The starting design is a nanobody, a single antibody domain, that sits against the strands and a neighboring acidic loop of a bacterial cupredoxin domain-containing protein. Every structure and binding effect described here is a computed prediction, not a measurement.

Target: MKHVQPAIMAGMFLSFSLLASPLYADEAEVKPVTFKAEVGEDGTQVVEILGGEYFFTPNRIIVKVNIPVVLRVRKESYVVPHNIAIKAPDAGIDFDVDFGREASEIKFTPTKKGEYPMECTKQLLWFKSHKESGMVGVLEVVD

Starting binder: QVQLVESGGGLVQPGRSLRLSCAASGYTIEDKILAWYRQAPGKQRELVASIAGTGRARYADSVKGRFTISRDNGKNTVYLQMNSLKPEDTAVYYCNVFLTDYWGQGTQVTVSS

Predicted starting complex, target first:
Amino acid sequence: MKHVQPAIMAGMFLSFSLLASPLYADEAEVKPVTFKAEVGEDGTQVVEILGGEYFFTPNRIIVKVNIPVVLRVRKESYVVPHNIAIKAPDAGIDFDVDFGREASEIKFTPTKKGEYPMECTKQLLWFKSHKESGMVGVLEVVD
Amino acid sequence: QVQLVESGGGLVQPGRSLRLSCAASGYTIEDKILAWYRQAPGKQRELVASIAGTGRARYADSVKGRFTISRDNGKNTVYLQMNSLKPEDTAVYYCNVFLTDYWGQGTQVTVSS
Repeated sequence: MKHVQPAIMAGMFLSFSLLASPLYADEAEVKPVTFKAEVGEDGTQVVEILGGEYFFTPNRIIVKVNIPVVLRVRKESYVVPHNIAIKAPDAGIDFDVDFGREASEIKFTPTKKGEYPMECTKQLLWFKSHKESGMVGVLEVVD
Repeated sequence: QVQLVESGGGLVQPGRSLRLSCAASGYTIEDKILAWYRQAPGKQRELVASIAGTGRARYADSVKGRFTISRDNGKNTVYLQMNSLKPEDTAVYYCNVFLTDYWGQGTQVTVSS
């Protein structure tokens, strides 16, 4: 009786095919989500911000110069710590605030037009910081 | 109409340098955050460097110490000085106004023996 062919272990190499998955897209190319604040009846510009792993939304915020701003920032998760920081003291914008699931209010009045980086600066010891993972934004101050 | 035009790409050997330029028109870059991104074949576009209106720069870990972003507001232009180029730096390089839909068309950089 005839015994048949050699093993076909070569077929197992197909299981190593490289998968290009959009789920592993680099967070460094973050899609802009823009909000332009209006000046309310009380003379303030209120912005609601949701933070998560690893994002701010909106991540581009437009406000008018020399008019008070109130940011209301909350996070969607219990466990991962987040902050929101802008360091531009010459422009009247200097804060670094940890935020939780309940909204934190951040109040300031920008005094200089321009664009100011808005970042989460948290980092776990062995991993990318949250900003390197995509938790970044821009405050745009206009006339 | 906003235009960002990259230039300065090319084919170079490993260890060499290139300087990329991004000239803006219809948009004043002063006080704005500008960025360089790159996209290798089959990969997602990734941030390489950004520069704020103050001149403060940020870099991807893979390029720190080798690349320098700079700006010349008088020429409405942003630069990327790329030193000690490696084959893994091969990509199309794009200029972008950070966190906007304003993108250049890209310039090819190829680092190959």

Numbering runs sequentially along each chain, without an antibody scheme. The binder's CDR1 loop lies along the target's Glu115, while CDR3 meets its Arg60 and Val136 to Val138. Binder framework residues Tyr37, Arg45 and Trp103 gather around the target's Glu29. Each variant mutates the binder and is compared with the baseline, the best design so far.

We begin with I33L in CDR1. Ile33 makes a backbone hydrogen bond to the target's Glu115 and packs against Glu115, Pro117 and Val138. Our model estimates that I33L greatly diminishes binding. No reliable pose emerges. Leucine is the same size but branches farther from the backbone, so shape probably matters here.

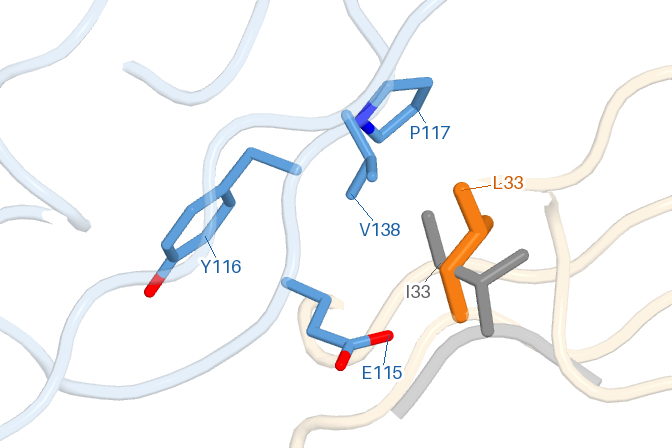
I33L near the target's Glu115, Pro117 and Val138, with the old side chain gray, the new one orange and target residues blue. Each close-up shows one of several predicted models, with close polar atoms joined by dashes; only those that persist from model to model count as bonds in the text.

L99H changes a CDR3 leucine that touches the target's Val30, Asn59, Gly137 and Val138 and hydrogen-bonds through its backbone to Arg60. Relative to the baseline, the predicted association is far weaker. The model cannot place the binder with confidence; a polar ring may suit this largely nonpolar patch poorly.

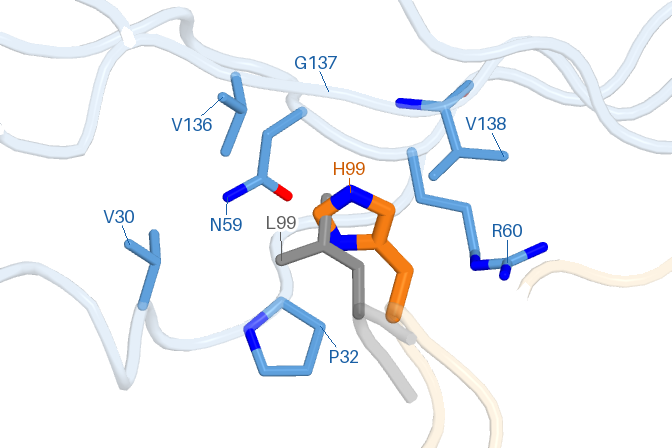
L99H overlaid on the earlier pose, near the target's Val30, Asn59 and Val138.

L99T puts a smaller residue in place of the same leucine, between the target's Val30 and Val138. With it, the binder is expected to fall far short of the baseline. The pose is uncertain, and threonine plausibly lacks the nonpolar reach to bridge those valines.

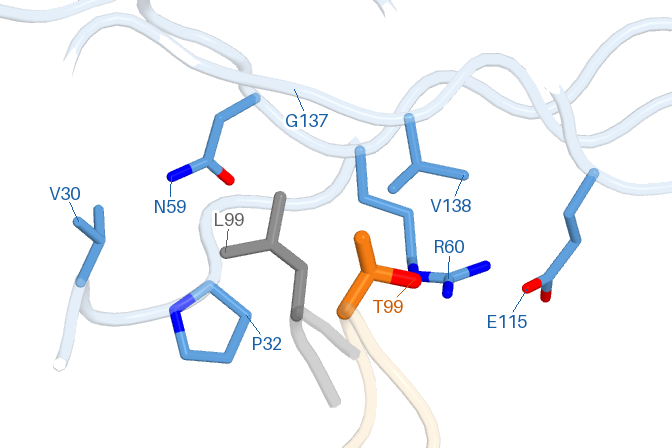
L99T overlaid on the earlier pose, near the target's Val30 and Val138.

D31K reverses a charge in CDR1, where Asp31 shares a backbone-to-backbone hydrogen bond with the target's Glu115. The mutation severely compromises predicted affinity. No dependable arrangement is found, and the original contact, which uses no side chain, does not explain why.

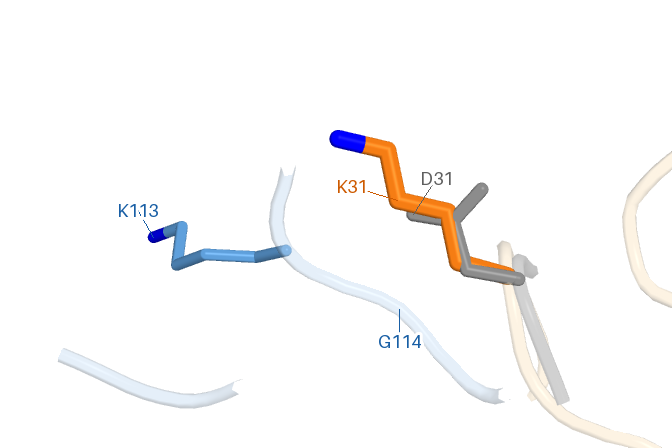
D31K beside the target's Lys113 and Gly114.

D31R offers another positive residue at this backbone contact with the target's Glu115. Its computed effect on binding is about neutral, so Asp31 stays. Arg31 keeps the backbone bond, and the binder's Tyr27 gains a hydrogen bond to Glu115. Positive charge alone therefore cannot account for the lysine result.

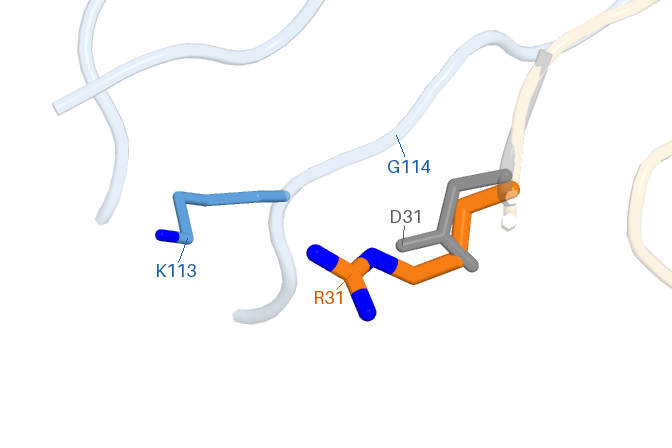
D31R beside the target's Lys113 and Gly114.

T100N alters the CDR3 threonine that rests against the target's Arg60. The model estimates a steep loss of binding. It settles on no clear pose, perhaps because the longer amide is hard to accommodate beside the arginine.

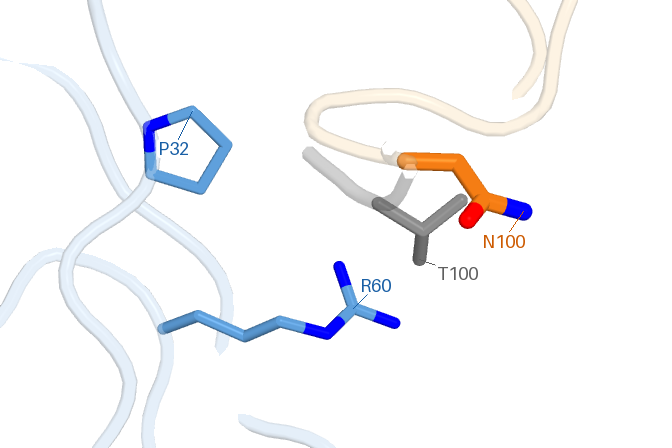
T100N with the target's Pro32 and Arg60.

F98A removes a CDR3 ring that lies on the target's Val136 and Val138, at a residue whose backbone bonds to Arg60. Compared with the baseline, the modelled association weakens sharply. The binder's placement becomes uncertain, probably because a methyl group cannot replace the ring's packing.

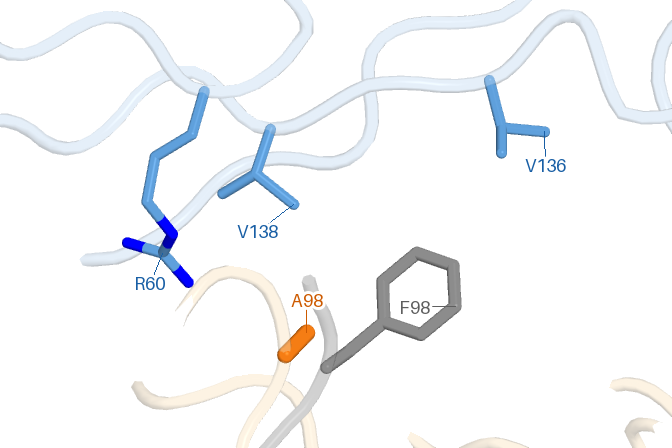
F98A overlaid on the earlier pose, near the target's Arg60, Val136 and Val138.

I33F introduces a ring where isoleucine contacts the target's Glu115, Pro117 and Val138. A binder carrying it is predicted to underperform the baseline badly. There is no trustworthy pose, suggesting again that hydrophobicity is insufficient without the appropriate shape.

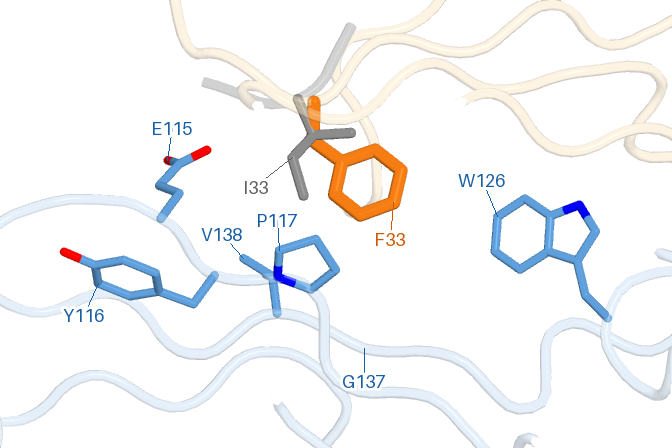
I33F near the target's Glu115, Pro117 and Val138.

T100I keeps threonine's branching next to the target's Arg60 but trades its hydroxyl for an ethyl group. This mutation drastically reduces expected affinity. Docking is again uncertain. Asparagine and isoleucine differ in polarity but both exceed threonine in size, which points to limited room.

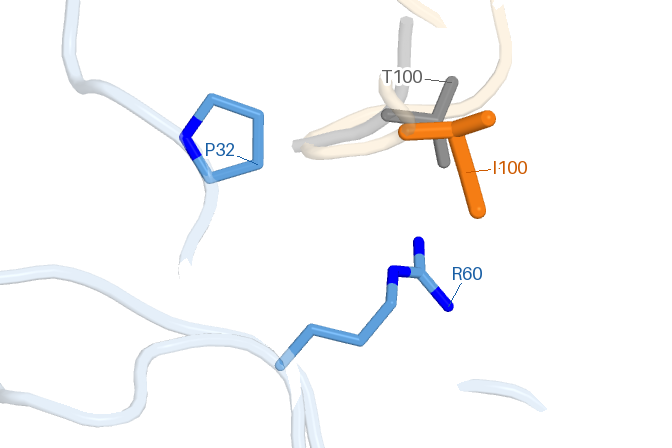
T100I with the target's Pro32 and Arg60.

F98Q places a flexible amide where phenylalanine covers the target's Val136 and Val138. The predicted effect is strongly detrimental. No convincing complex forms, and glutamine likely cannot supply the broad nonpolar face these valines accept.

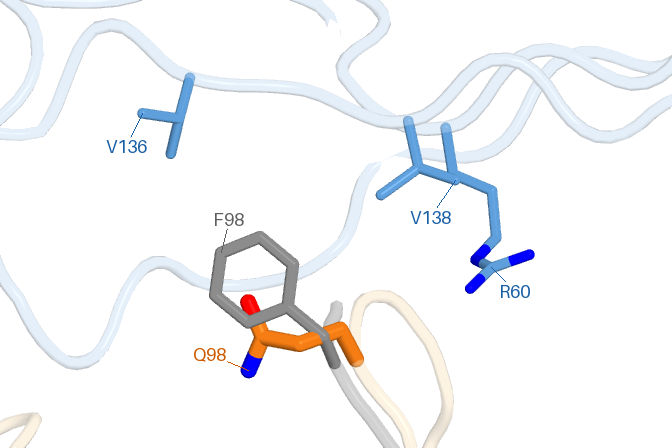
F98Q overlaid on the earlier pose, near the target's Arg60, Val136 and Val138.

F98Y adds a hydroxyl to that ring over the target's Val136 and Val138. Our model estimates that it boosts binding, and this variant becomes the baseline. Tyr98 retains the Arg60 backbone bond and Val138 packing while gaining a hydrogen bond to the target's Glu27. It gives up Val136, and the binder's Leu99 loses contact with Asn59. The likely benefit is a ring that both packs and reaches the acidic loop.

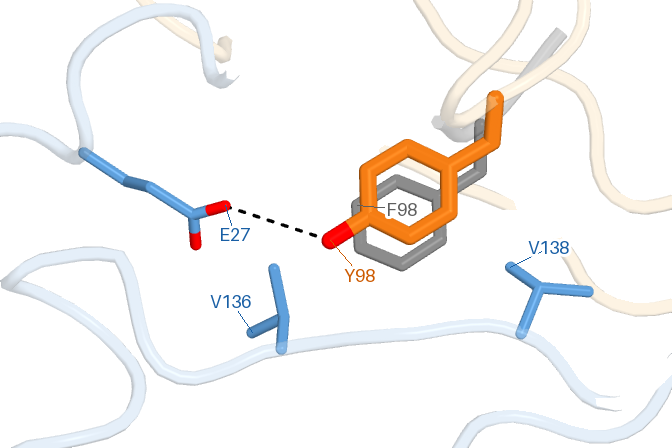
F98Y with the target's Glu27, Val136 and Val138.

Y98H replaces this tyrosine, which touches the target's Glu27, Arg60 and Val138. Against the new baseline, the computed association is much weaker. No firm pose results. Histidine is aromatic too, but probably too short and polar to do tyrosine's work.

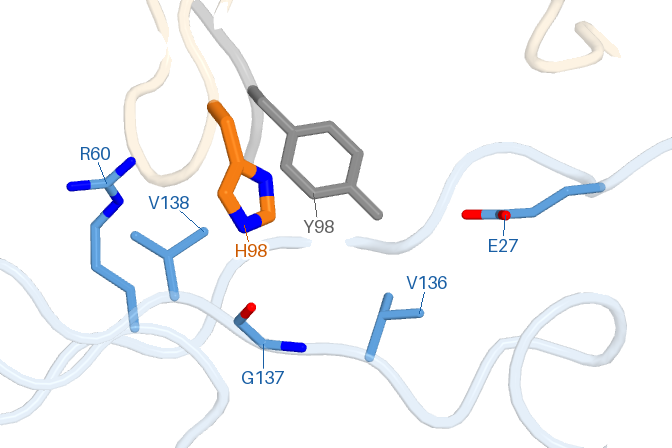
Y98H overlaid on the earlier pose, near the target's Glu27, Arg60 and Val138.

T28S trims a CDR1 threonine with no consistent target contact. With this change, the binder is expected to track the baseline closely, and it is not kept. Serine makes no lasting contact either, so the missing methyl group presumably matters little.

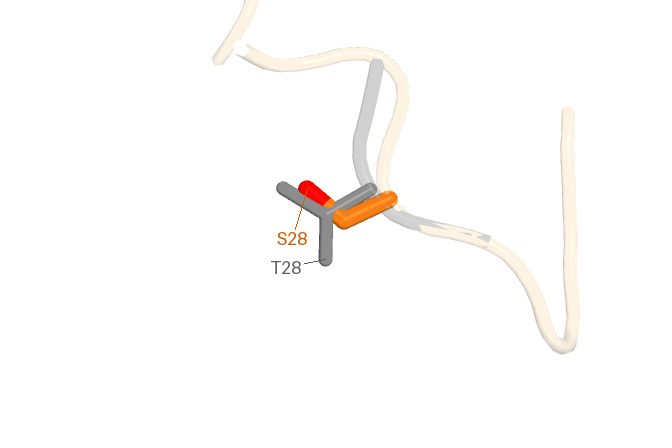
T28S, with no target residue close enough to draw.

I33K brings a positive charge to the isoleucine position, which now contacts the target's Tyr116 as well as Glu115, Pro117 and Val138. It heavily compromises predicted affinity. The pose is unresolved; any attraction to Glu115 apparently cannot repay the loss of compact packing.

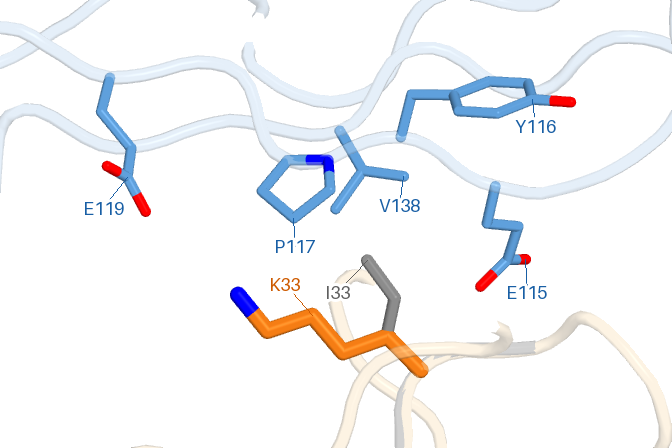
I33K overlaid on the earlier pose, near the target's Glu115, Pro117 and Val138.

L99W enlarges the leucine now nestled among the target's Val30, Val136, Gly137 and Val138. The modelled effect is highly unfavorable. The binder finds no reliable position. Taken with histidine and threonine, this suggests a site that wants a medium-sized aliphatic chain.

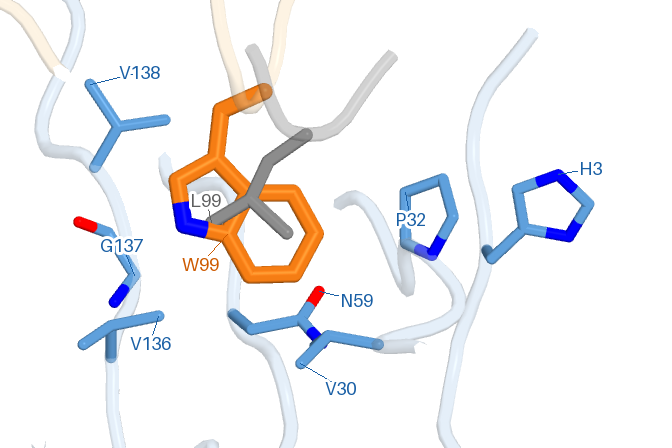
L99W among the target's Val30, Val136, Gly137 and Val138.

I33Y sets a phenol where isoleucine meets the target's Glu115, Tyr116, Pro117 and Val138. The model estimates much poorer binding. Tyr33 keeps the backbone bond and touches Pro117 and Val138, but no longer packs on Glu115 or Tyr116. Elsewhere, the binder's Arg45 loses its packing on the target's Glu29, and Leu99 loses Val136. Binder Arg58 also leaves the like-charged Lys131. The ring seems to shift the whole interface.

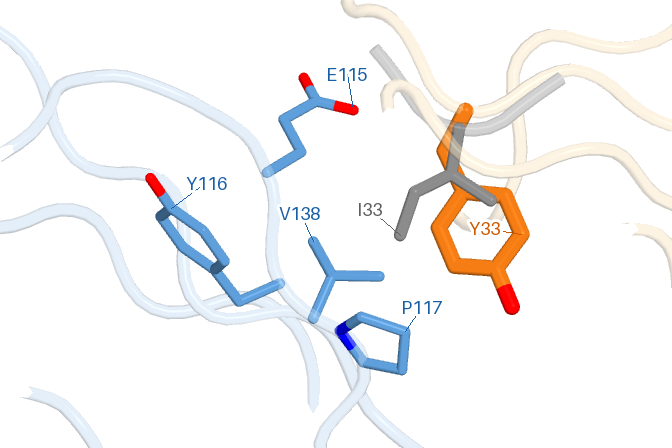
I33Y near the target's Glu115, Tyr116, Pro117 and Val138.

D101N neutralizes a CDR3 aspartate that only grazes the target's Pro32. Relative to the baseline, the predicted association is essentially unaltered, so Asp101 remains. Asparagine is equally peripheral, and charge here appears unimportant.

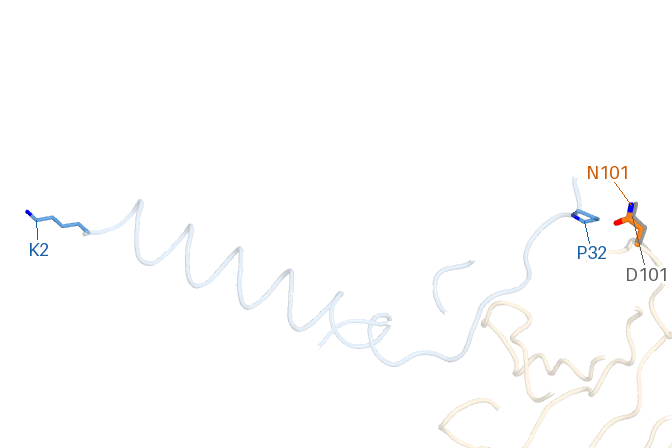
D101N with the target's Lys2 and Pro32.

T100S removes a methyl group from the threonine lying against the target's Arg60. With it included, the binder is predicted to outbind the baseline, and the mutation is kept. Ser100 merely brushes Pro32 and Arg60. The gains appear in CDR1, where Tyr27 hydrogen-bonds to the target's Glu115 and Asp31 forms a salt bridge with its Lys112. A smaller residue may let the binder settle better, consistent with the losses from both larger ones.

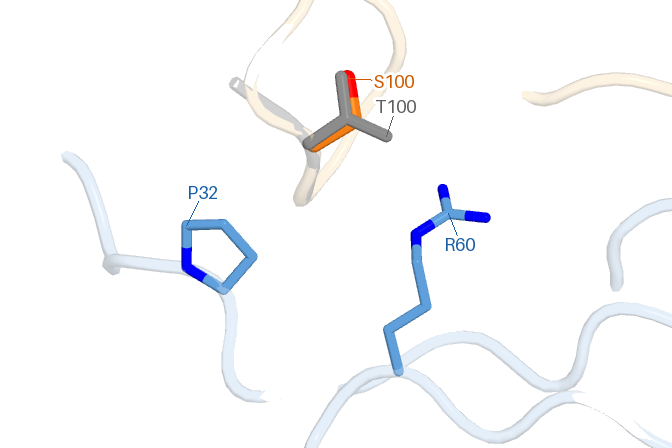
T100S with the target's Pro32 and Arg60.

The best design overall is F98Y+T100S, predicted to bind far better than the start and modelled with a confident interface.

Final binder: QVQLVESGGGLVQPGRSLRLSCAASGYTIEDKILAWYRQAPGKQRELVASIAGTGRARYADSVKGRFTISRDNGKNTVYLQMNSLKPEDTAVYYCNVYLSDYWGQGTQVTVSS

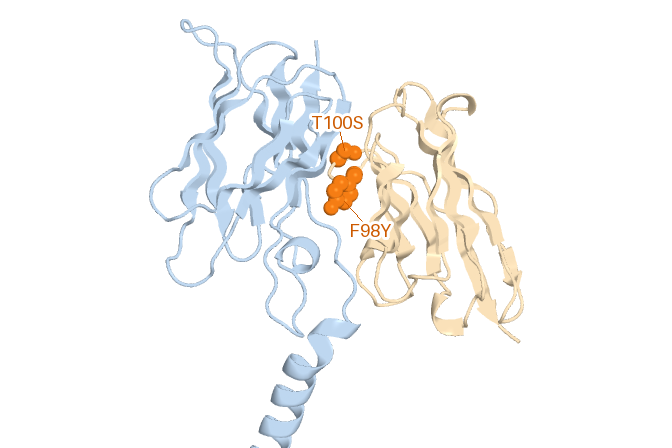
The final complex, with the target pale blue, the binder pale orange and the F98Y+T100S side chains as orange spheres.

For this target, the predictions favor closely fitted nonpolar packing around its Val138, supported by backbone hydrogen bonds to its Glu115 and Arg60. Binder positions 33, 98 and 99 carry that core. Keep isoleucine at 33 and leucine at 99, since every replacement tried sharply lowers predicted binding. Position 98 favors a large aromatic ring, tyrosine ahead of phenylalanine. Its hydrogen bond to the target's Glu27 is not seen in the final model, so that explanation remains tentative.

Around the core, the final model pairs binder Arg38, Arg45 and Arg58 with the target's Asp26, Glu29 and Glu27, respectively, though no variant tests these framework positions. Aspartate at binder position 31 can pair with the target's Lys112, while positions 28 and 101 tolerate the conservative changes tried. Position 100 favors a small serine. The predictions argue against extra bulk there, lysine at 31, small or strongly polar replacements at 98, and rings at 33 or 99.